# A nanobody against a Eubacteriales molecular chaperone

The target, a molecular chaperone from Eubacteriales or possibly one domain of it: MEDNRAEQIEALEVLTEFNDRLVHNMEIIVKELKGERLDDTDQFLKGIVDAVNWEIQVVNGTLDTLNDGKVRVDKAGFNTAIVALSDAIAAKDDARMAVEFENVIPVFQQLGEAAKEVTK

The starting binder, a nanobody: EVQLVESGGGLVQPGGSLRLSCAASGFKLYGHNTAWYRQAPGKGRELVAGIRYRGSTNYADSVKGRFTISRDNAKNTLYLQMNSLRPEDTAVYYCAARPLLQIFDGDDVHWGQGTLVTVSS

A model of the two together, with the target as the first chain:
């Protein structure tokens, strides 16, 4: 029990190190998708997708810690935003992707705050 | 409403070939990471071959060089060409489709019902 919790705390500490960068990168790619595409925008998108999936994996492996004492991760609204983003990326629709990244940014801001709170 | 239906399984002699098909309805395969898994009696389900939404493929070592995964986006169908079949390939084969992004605290993989492949001398 204590060993598993300590591992969850360590994972959440790593998440807090990278979460602000992920959110910032989402803000950047929103601008690129709105008509400021660069030669590497698709490679940048791939990196953001990998980071999003990594953070979701961390959250899924640390829910006991994140939600100890109160609900910090409320999956229903978060998953609506994630599914919409996933669909927009699959459709290769830049305008839709930009909108759905904007909707996902507050989800990941809230995750970052939740991780900071439980790792203090 | 979302459905994956496998077909093409059957009995085949060692060294033979089969082609499995997986027809999707209710969603588009090209927006998903797709794969074939198999489960032999009394064993866990194992990955056989996958094709990512961008088209890159991967194979289990045990089938590499013998099996080929492919996807026909116009027919919304995933295929597994199985050549040089061996008795150890005997299993129920399942197709699977996973959205590009995983979800929080949930199971987002779509599975088919499975099709039986028996390789018997």
């Amino acid at each position: 029990m204590e060993d598993n919790r300590a591992e969850q705390i360590e994972a959440l500490e790593v998440l807090t190190e990278f979460n602000d960068r992920l959110v910032h990168n989402m803000e950047i790619i929103v601008k690129e998708l709105k008509g400021e595409r660069l030669d590497d925008t698709d490679q940048f998108l791939k990196g953001i997708v990998d980071a999003v999936n990594w953070e979701i994996q961390v959250v899924n492996g640390t829910l006991d810690t994140l939600n100890d004492g109160k609900v910090r991760v409320d999956k229903a609204g978060f998953n609506t935003a994630i599914v919409a983003l996933s669909d927009a990326i699959a459709a290769k629709d830049d305008a839709r992707m930009a909108v759905e990244f904007e909707n996902v940014i507050p989800v990941f801001q809230q995750l970052g705050e939740a991780a900071k709170e439980v790792t203090k | 409403e979302v459905q994956l239906v496998e077909s093409g399984g059957g009995l085949v002699q060692p060294g033979g070939s089969l082609r499995l098909s997986c027809a999707a309805s209710g969603f588009k395969l090209y927006g998903h990471n797709t794969a074939w898994y198999r489960q032999a009696p009394g064993k866990g389900r194992e990955l056989v071959a996958g094709i990512r939404y961008r088209g890159s493929t991967n194979y289990a070592d045990s089938v590499k060089g013998r099996f080929t995964i492919s996807r026909d986006n116009a027919k919304n169908t995933l295929y597994l060409q199985m050549n040089s079949l061996r008795p150890e390939d005997t299993a129920v084969y399942y197709c699977a489709a996973r959205p590009l992004l995983q979800i929080f605290d949930g199971d987002d993989v779509h599975w088919g019902q499975g099709t039986l492949v028996t390789v018997s001398s």

Numbering is sequential along each chain and follows no antibody scheme. Computation, not experiment, underlies every structure and every effect on binding described here.

The site is helical, and the binder meets it mainly through CDR3. Binder Leu100 and Leu101 cover a largely nonpolar patch that includes target Val49, Val52, Leu85 and Ile89. Binder Phe104 sits in a pocket formed by target Ile56, Val59, Phe78, Asn79, Ile82, Val107 and Leu111, while binder Asp105 pairs with target Lys75. The loop's backbone hydrogen-bonds to target Asn53, Asn60, Lys75, Asn79 and Ser86, and CDR2 lies beside target Lys46.

Each design is built on and compared with the reference, the best design so far, initially the starting binder.

## 1. P99T and F104V

Weaker binding is computed for P99T with F104V. In the reference, binder Pro99 only grazes target Ser86, whereas Phe104 fills the pocket. The variant cannot be placed reliably. Valine is probably too short to replace the ring, although losing proline may also loosen the loop.

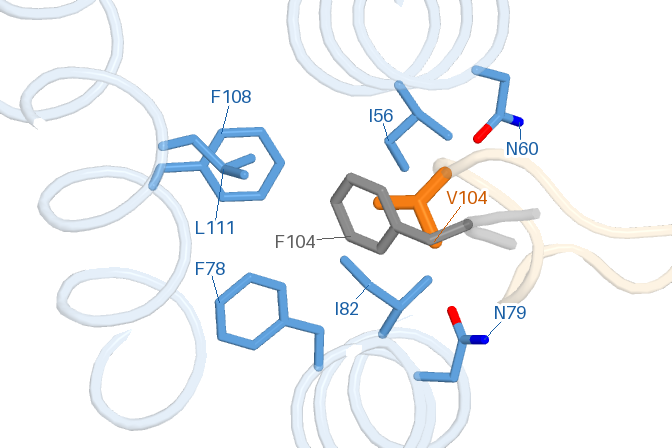
F104V overlaid on the reference pose, with the old side chain gray, the new one orange, and target residues including Ile56, Phe78 and Ile82 blue. Each close-up shows one of several predicted models, with close polar atoms joined by dashes; some don't hold up in repeat predictions, and the text doesn't count them.

## 2. G31K

G31K is predicted to be about equivalent to the reference and is not kept. In CDR1, glycine brushes target Ala90 and lysine rests against it. The added contact apparently counts for little.

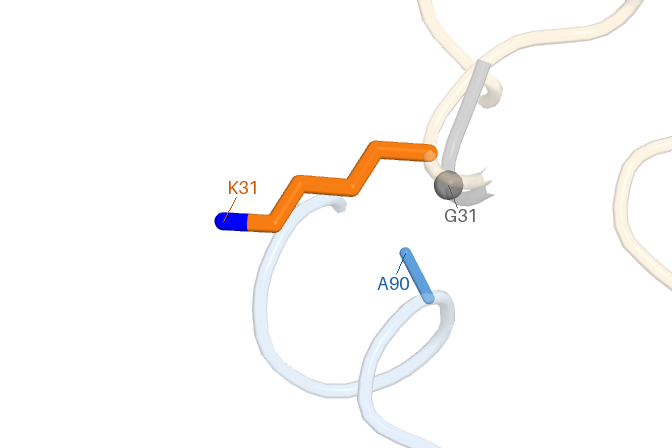
G31K beside target Ala90.

## 3. L100Q

When modelled, L100Q hurts binding. The binder's leucine lies against target Val49 and Ile89, and no dependable pose emerges with glutamine. A polar amide is probably a poor match for side chains that offer it no hydrogen bonds.

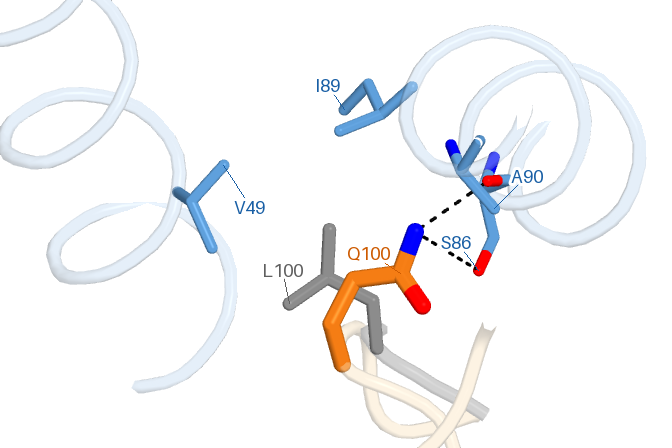
L100Q with target Val49, Ser86, Ile89 and Ala90.

## 4. F104L and D105F

Under F104L and D105F, predicted affinity goes down. The binder gives up both the ring in the pocket and the carboxylate that pairs with target Lys75, and its new placement is uncertain. Either loss could be responsible.

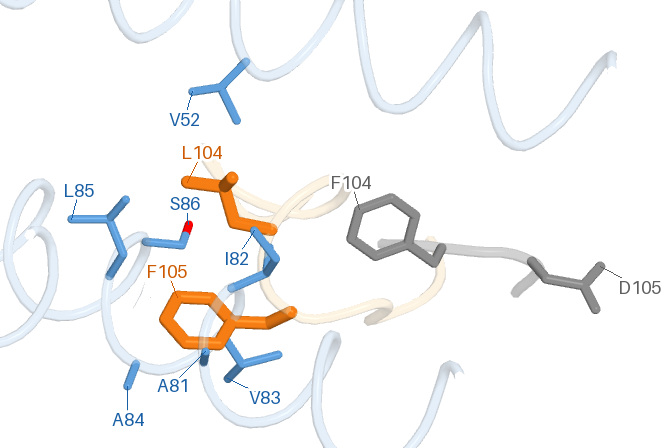
F104L and D105F overlaid on the reference pose, with target residues including Val52, Ile82, Leu85 and Ser86.

## 5. Y30V and R52D

Tighter binding is computed for Y30V with R52D, and this design becomes the reference. Binder Tyr30 only skims target Ala90, and valine has no lasting contact. Neither arginine nor aspartate at binder position 52 touches the target steadily.

The benefit may be indirect, since binder Tyr53 now meets target Val49 and binder Leu100 reaches target Ala90. Removing a positive charge near target Lys46 could also help, but neither mutation can be credited alone.

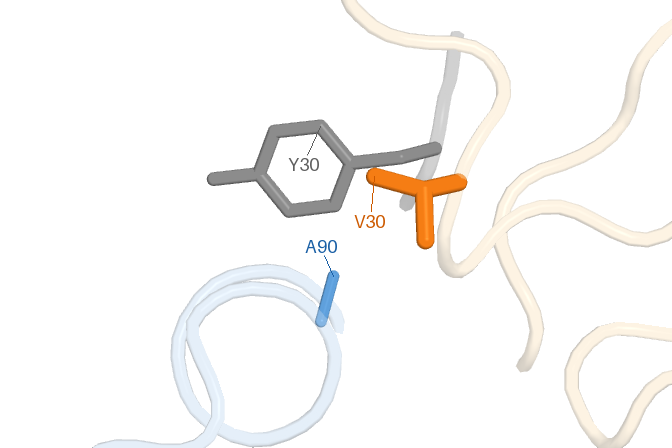
Y30V beside target Ala90.

## 6. R54D

Against the reference, R54D is predicted to bind more strongly, and it is carried forward. Binder Arg54 forms a salt bridge with target Asp50 but also lies against the like-charged target Lys46. Aspartate stays in contact with that lysine and forms a salt bridge with it instead.

Binder Asp52 now pairs with the same lysine, binder Tyr53 leans against it, and binder Gln102 gains a hydrogen bond to the backbone of target Asn53. The likely lesson is that charge must suit the whole neighbourhood: an existing salt bridge can be worth trading if its residue also sits beside a like charge.

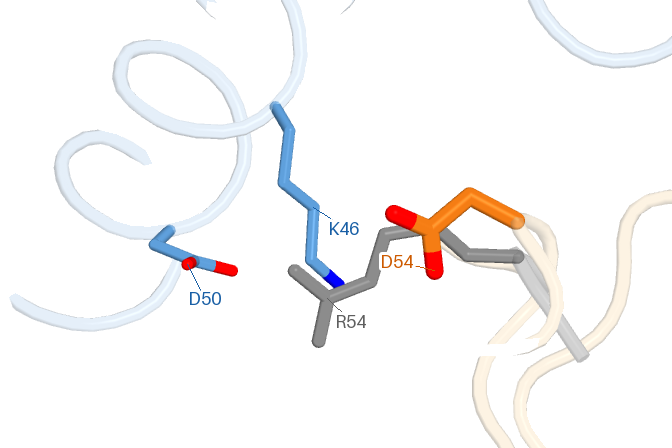
R54D with target Lys46 and Asp50.

## 7. L101F and F104R

In the model, L101F with F104R hurts binding severely. Binder Leu101 nestles among target Val49, Val52, Ile82, Leu85 and Ser86, and the variant has no trustworthy pose. Phenylalanine may crowd that space, while arginine at 104 would bring a charge into a mostly nonpolar pocket. The two effects cannot be separated.

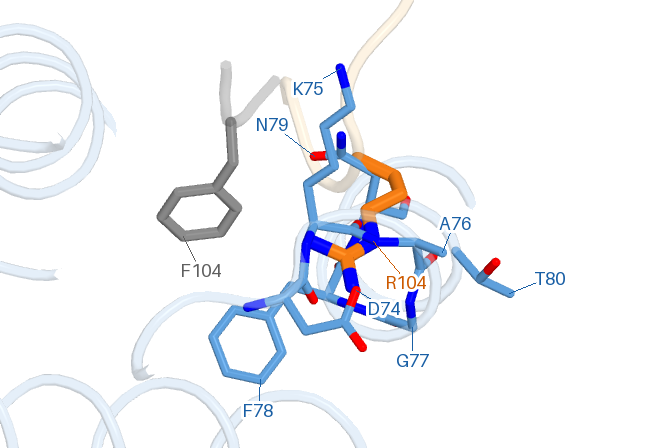
F104R overlaid on the reference pose, with target residues including Lys75, Phe78 and Asn79.

## 8. Q102F and D105Q

With Q102F and D105Q, expected affinity falls. Like glutamine, binder Phe102 touches target Ile56 and Gln57, but its side chain cannot hydrogen-bond to the backbone of target Asn53. Binder Gln105 reduces the salt bridge with target Lys75 to a neutral hydrogen bond and loses the backbone bond to it.

Binder Tyr53 also parts from target Lys46, and binder Phe104 from target Val107. The lost polar interactions plausibly contribute, in unknown shares.

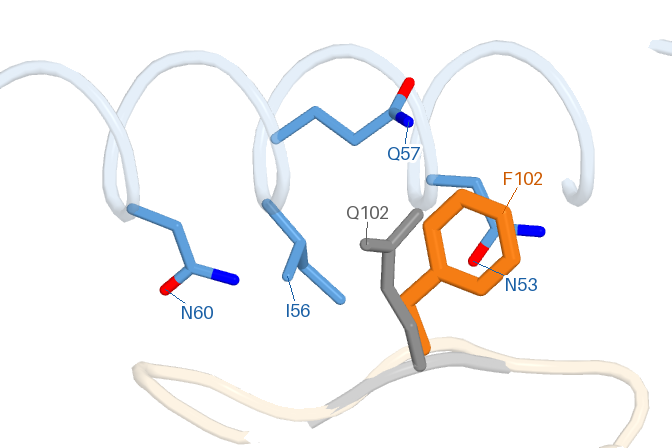
Q102F with target Asn53, Ile56, Gln57 and Asn60.

## 9. Y53E

The computed result for Y53E is weaker binding. The binder's tyrosine lies across target Lys46 and Val49, whereas glutamate forms a salt bridge with target Lys92. Binder Asp52 loses its bridge to target Lys46, and binder Leu100 leaves target Val49 and Ala90. The ring seems to support its neighbours in a way that the new ion pair cannot.

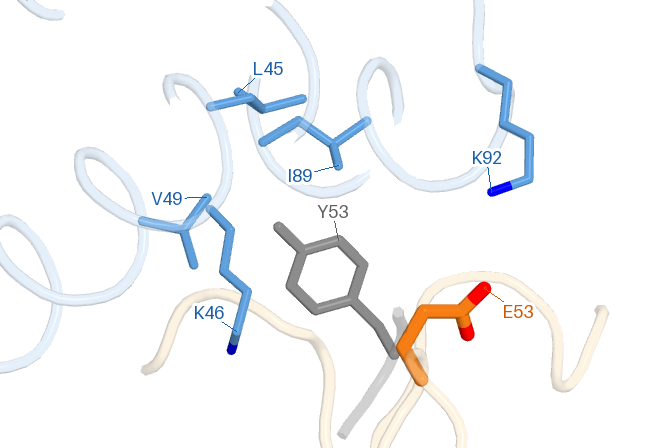
Y53E with target residues including Lys46, Val49 and Lys92.

## 10. G31E

G31E and the reference are roughly equivalent in predicted binding, so glycine stays. Glutamate makes fuller contact with target Ala90, while binder Leu100 gains a backbone hydrogen bond to target Ser86 and loses touch with target Val49. Since lysine also makes little difference, position 31 appears indifferent to charge.

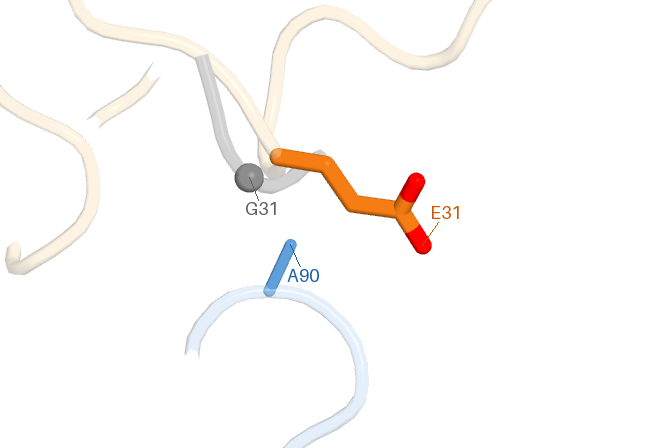
G31E beside target Ala90.

## 11. I103L

As modelled, I103L neither helps nor hurts binding appreciably, and it is not retained. Both side chains touch target Asn79, and the backbone bond to target Asn60 persists. Leucine also reaches target Ile82.

Other gains, including a hydrogen bond from binder Ser56 to target Lys46, come with losses, including backbone bonds from binder Leu101 and Asp105. These shifts may simply cancel.

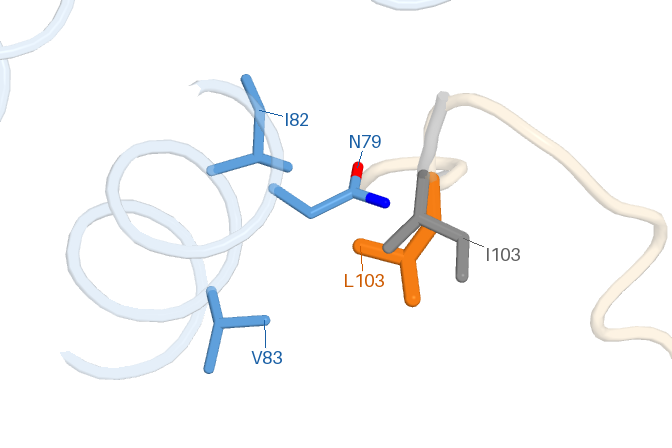
I103L with target Asn79, Ile82 and Val83.

## 12. Y53M and Q102M

Under Y53M and Q102M, predicted affinity drops sharply. Binder Met53 finds no stable contact where tyrosine covers target Lys46 and Val49. Binder Met102 stays against target Ile56 and Gln57 but lacks the amide that bonds to the backbone of target Asn53, and binder Leu100 leaves target Ala90. A flexible nonpolar chain seems a poor substitute for the ring, the amide or both.

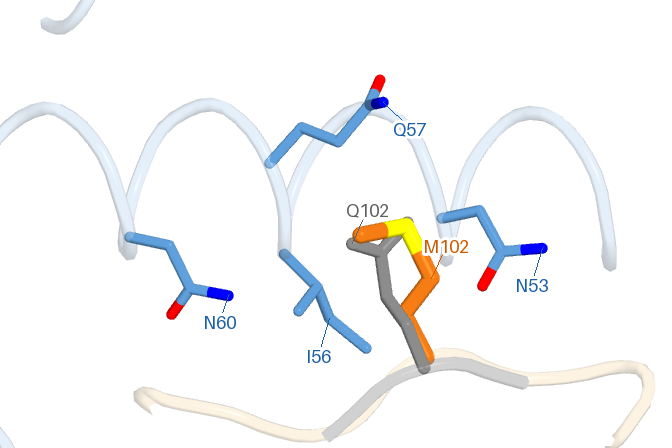
Q102M with target Asn53, Ile56, Gln57 and Asn60.

## 13. L100M

Essentially unaltered binding is computed for L100M, and the reference stands. Methionine keeps leucine's contacts with target Ile89 and Ala90 but not Val49, and binder Leu101 loses its backbone bond to target Ser86. Set beside the result for the similarly sized glutamine, this suggests that nonpolar character matters here.

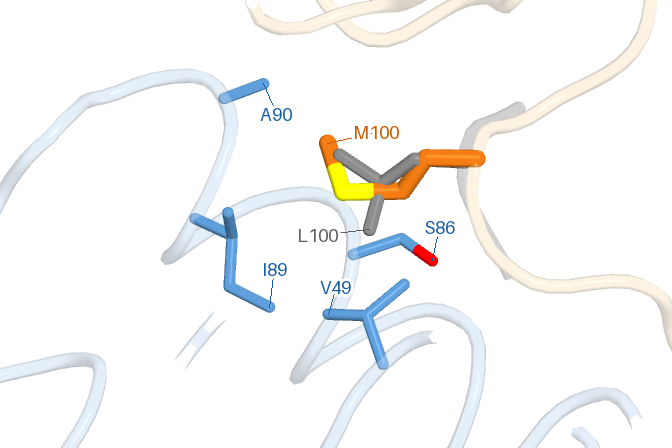
L100M with target Val49, Ser86, Ile89 and Ala90.

## 14. Y53H and D105Y

Y53H with D105Y is predicted to bind far more weakly than the reference. The variant's pose is unresolved, so only the old contacts offer clues. Histidine presents a smaller, more polar ring to target Lys46 and Val49, and tyrosine cannot form aspartate's salt bridge with target Lys75. Either change may dominate.

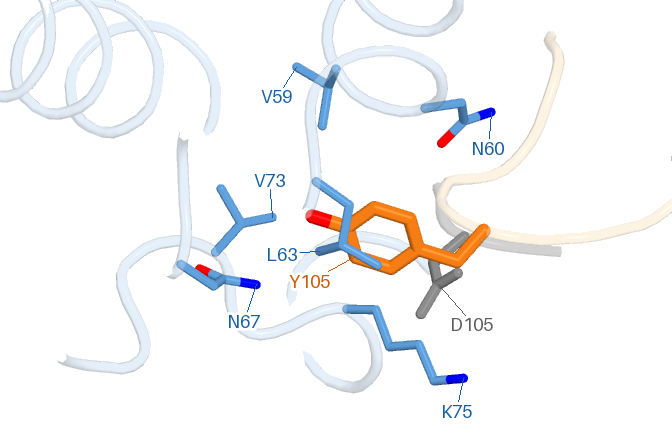
D105Y with target residues including Asn60, Leu63 and Lys75.

## 15. L100V

When modelled, L100V helps binding, and it joins the reference. Valine keeps leucine's contacts with target Val49 and Ile89 and the backbone bond to target Asn53. It gives up target Ala90 and gains a backbone bond to target Ser86, while binder Tyr53 reaches target Ile89.

A compact, branched side chain may let the loop seat better. Similar contacts appear without benefit in designs 10 and 11, however, so they do not fully explain the gain.

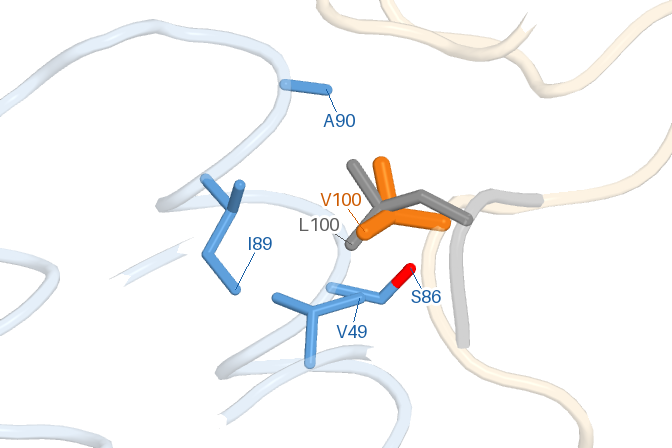
L100V with target Val49, Ser86, Ile89 and Ala90.

## 16. D54Y and F104Y

With D54Y and F104Y, expected affinity falls steeply. No reliable arrangement of the complex is found. The first mutation removes the negative charge beside target Lys46, and the second adds a hydroxyl that the pocket may be unable to accommodate. Both are plausible costs.

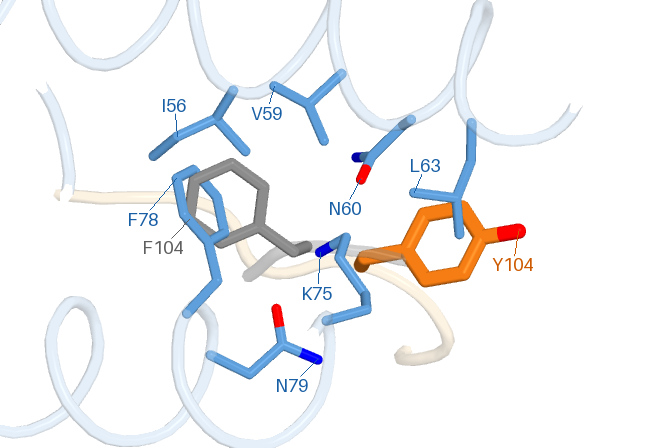
F104Y with target residues including Ile56, Val59, Phe78 and Asn79.

## 17. F104Q

Much weaker binding is computed for F104Q, which is not kept. Phenylalanine fills the pocket, whereas glutamine merely grazes target Asn60 and Asn79. Binder Ile103 picks up contacts with target Lys75, Ile82 and Val83, but binder Asp54 leaves target Lys46 and binder Gln102 loses its bond to the backbone of target Asn53. This single mutation is the clearest evidence that the ring anchors the interface.

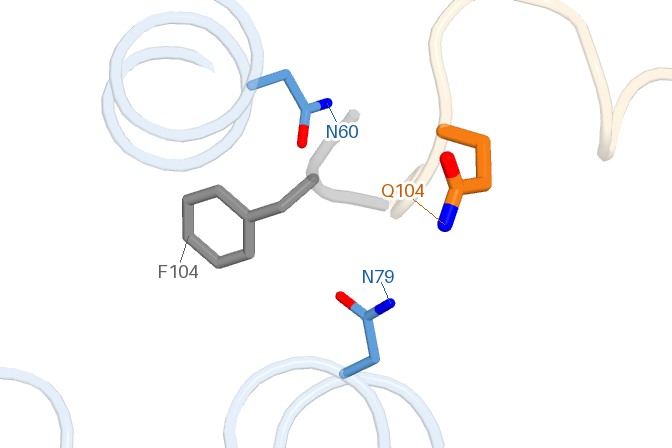
F104Q with the old binder overlaid on the new pose, beside target Asn60 and Asn79.

## What the target wants from a binder

The best design carries Y30V, R52D, R54D and L100V. It is predicted to bind far better than the start, and its interface is modelled with confidence.

Its sequence: EVQLVESGGGLVQPGGSLRLSCAASGFKLVGHNTAWYRQAPGKGRELVAGIDYDGSTNYADSVKGRFTISRDNAKNTLYLQMNSLRPEDTAVYYCAARPVLQIFDGDDVHWGQGTLVTVSS

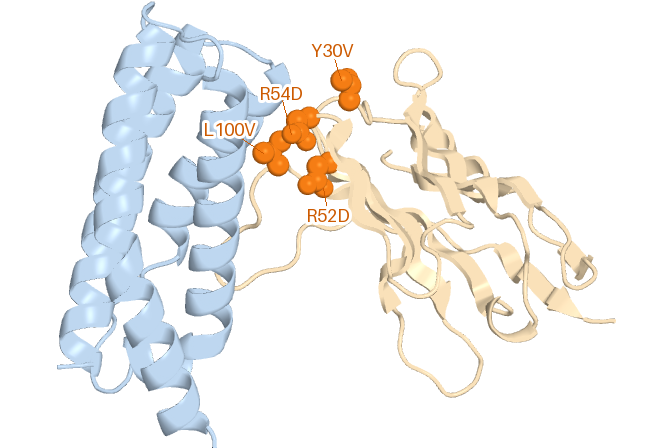
The final complex, with the target pale blue, the binder pale orange, and side chains that differ from the start as orange spheres.

The predictions favor a CDR3 that lays nonpolar side chains on the helices while its backbone makes hydrogen bonds. They favor phenylalanine at binder position 104 and a nonpolar residue at 100, with valine the best of those tried. Binder Leu101, Gln102 and Asp105 supply packing, an amide hydrogen bond and a salt bridge, respectively. All three seem worth keeping, although each is changed only alongside another mutation.

In CDR2, the predictions favor Tyr53 flanked by aspartates facing target Lys46, with more direct evidence for Asp54 than for Asp52. Binder position 31 tolerates either charge, and 103 accepts leucine. The changes to avoid are a polar side chain at 100 or 104, loss of the tyrosine at 53, and arginine at 54.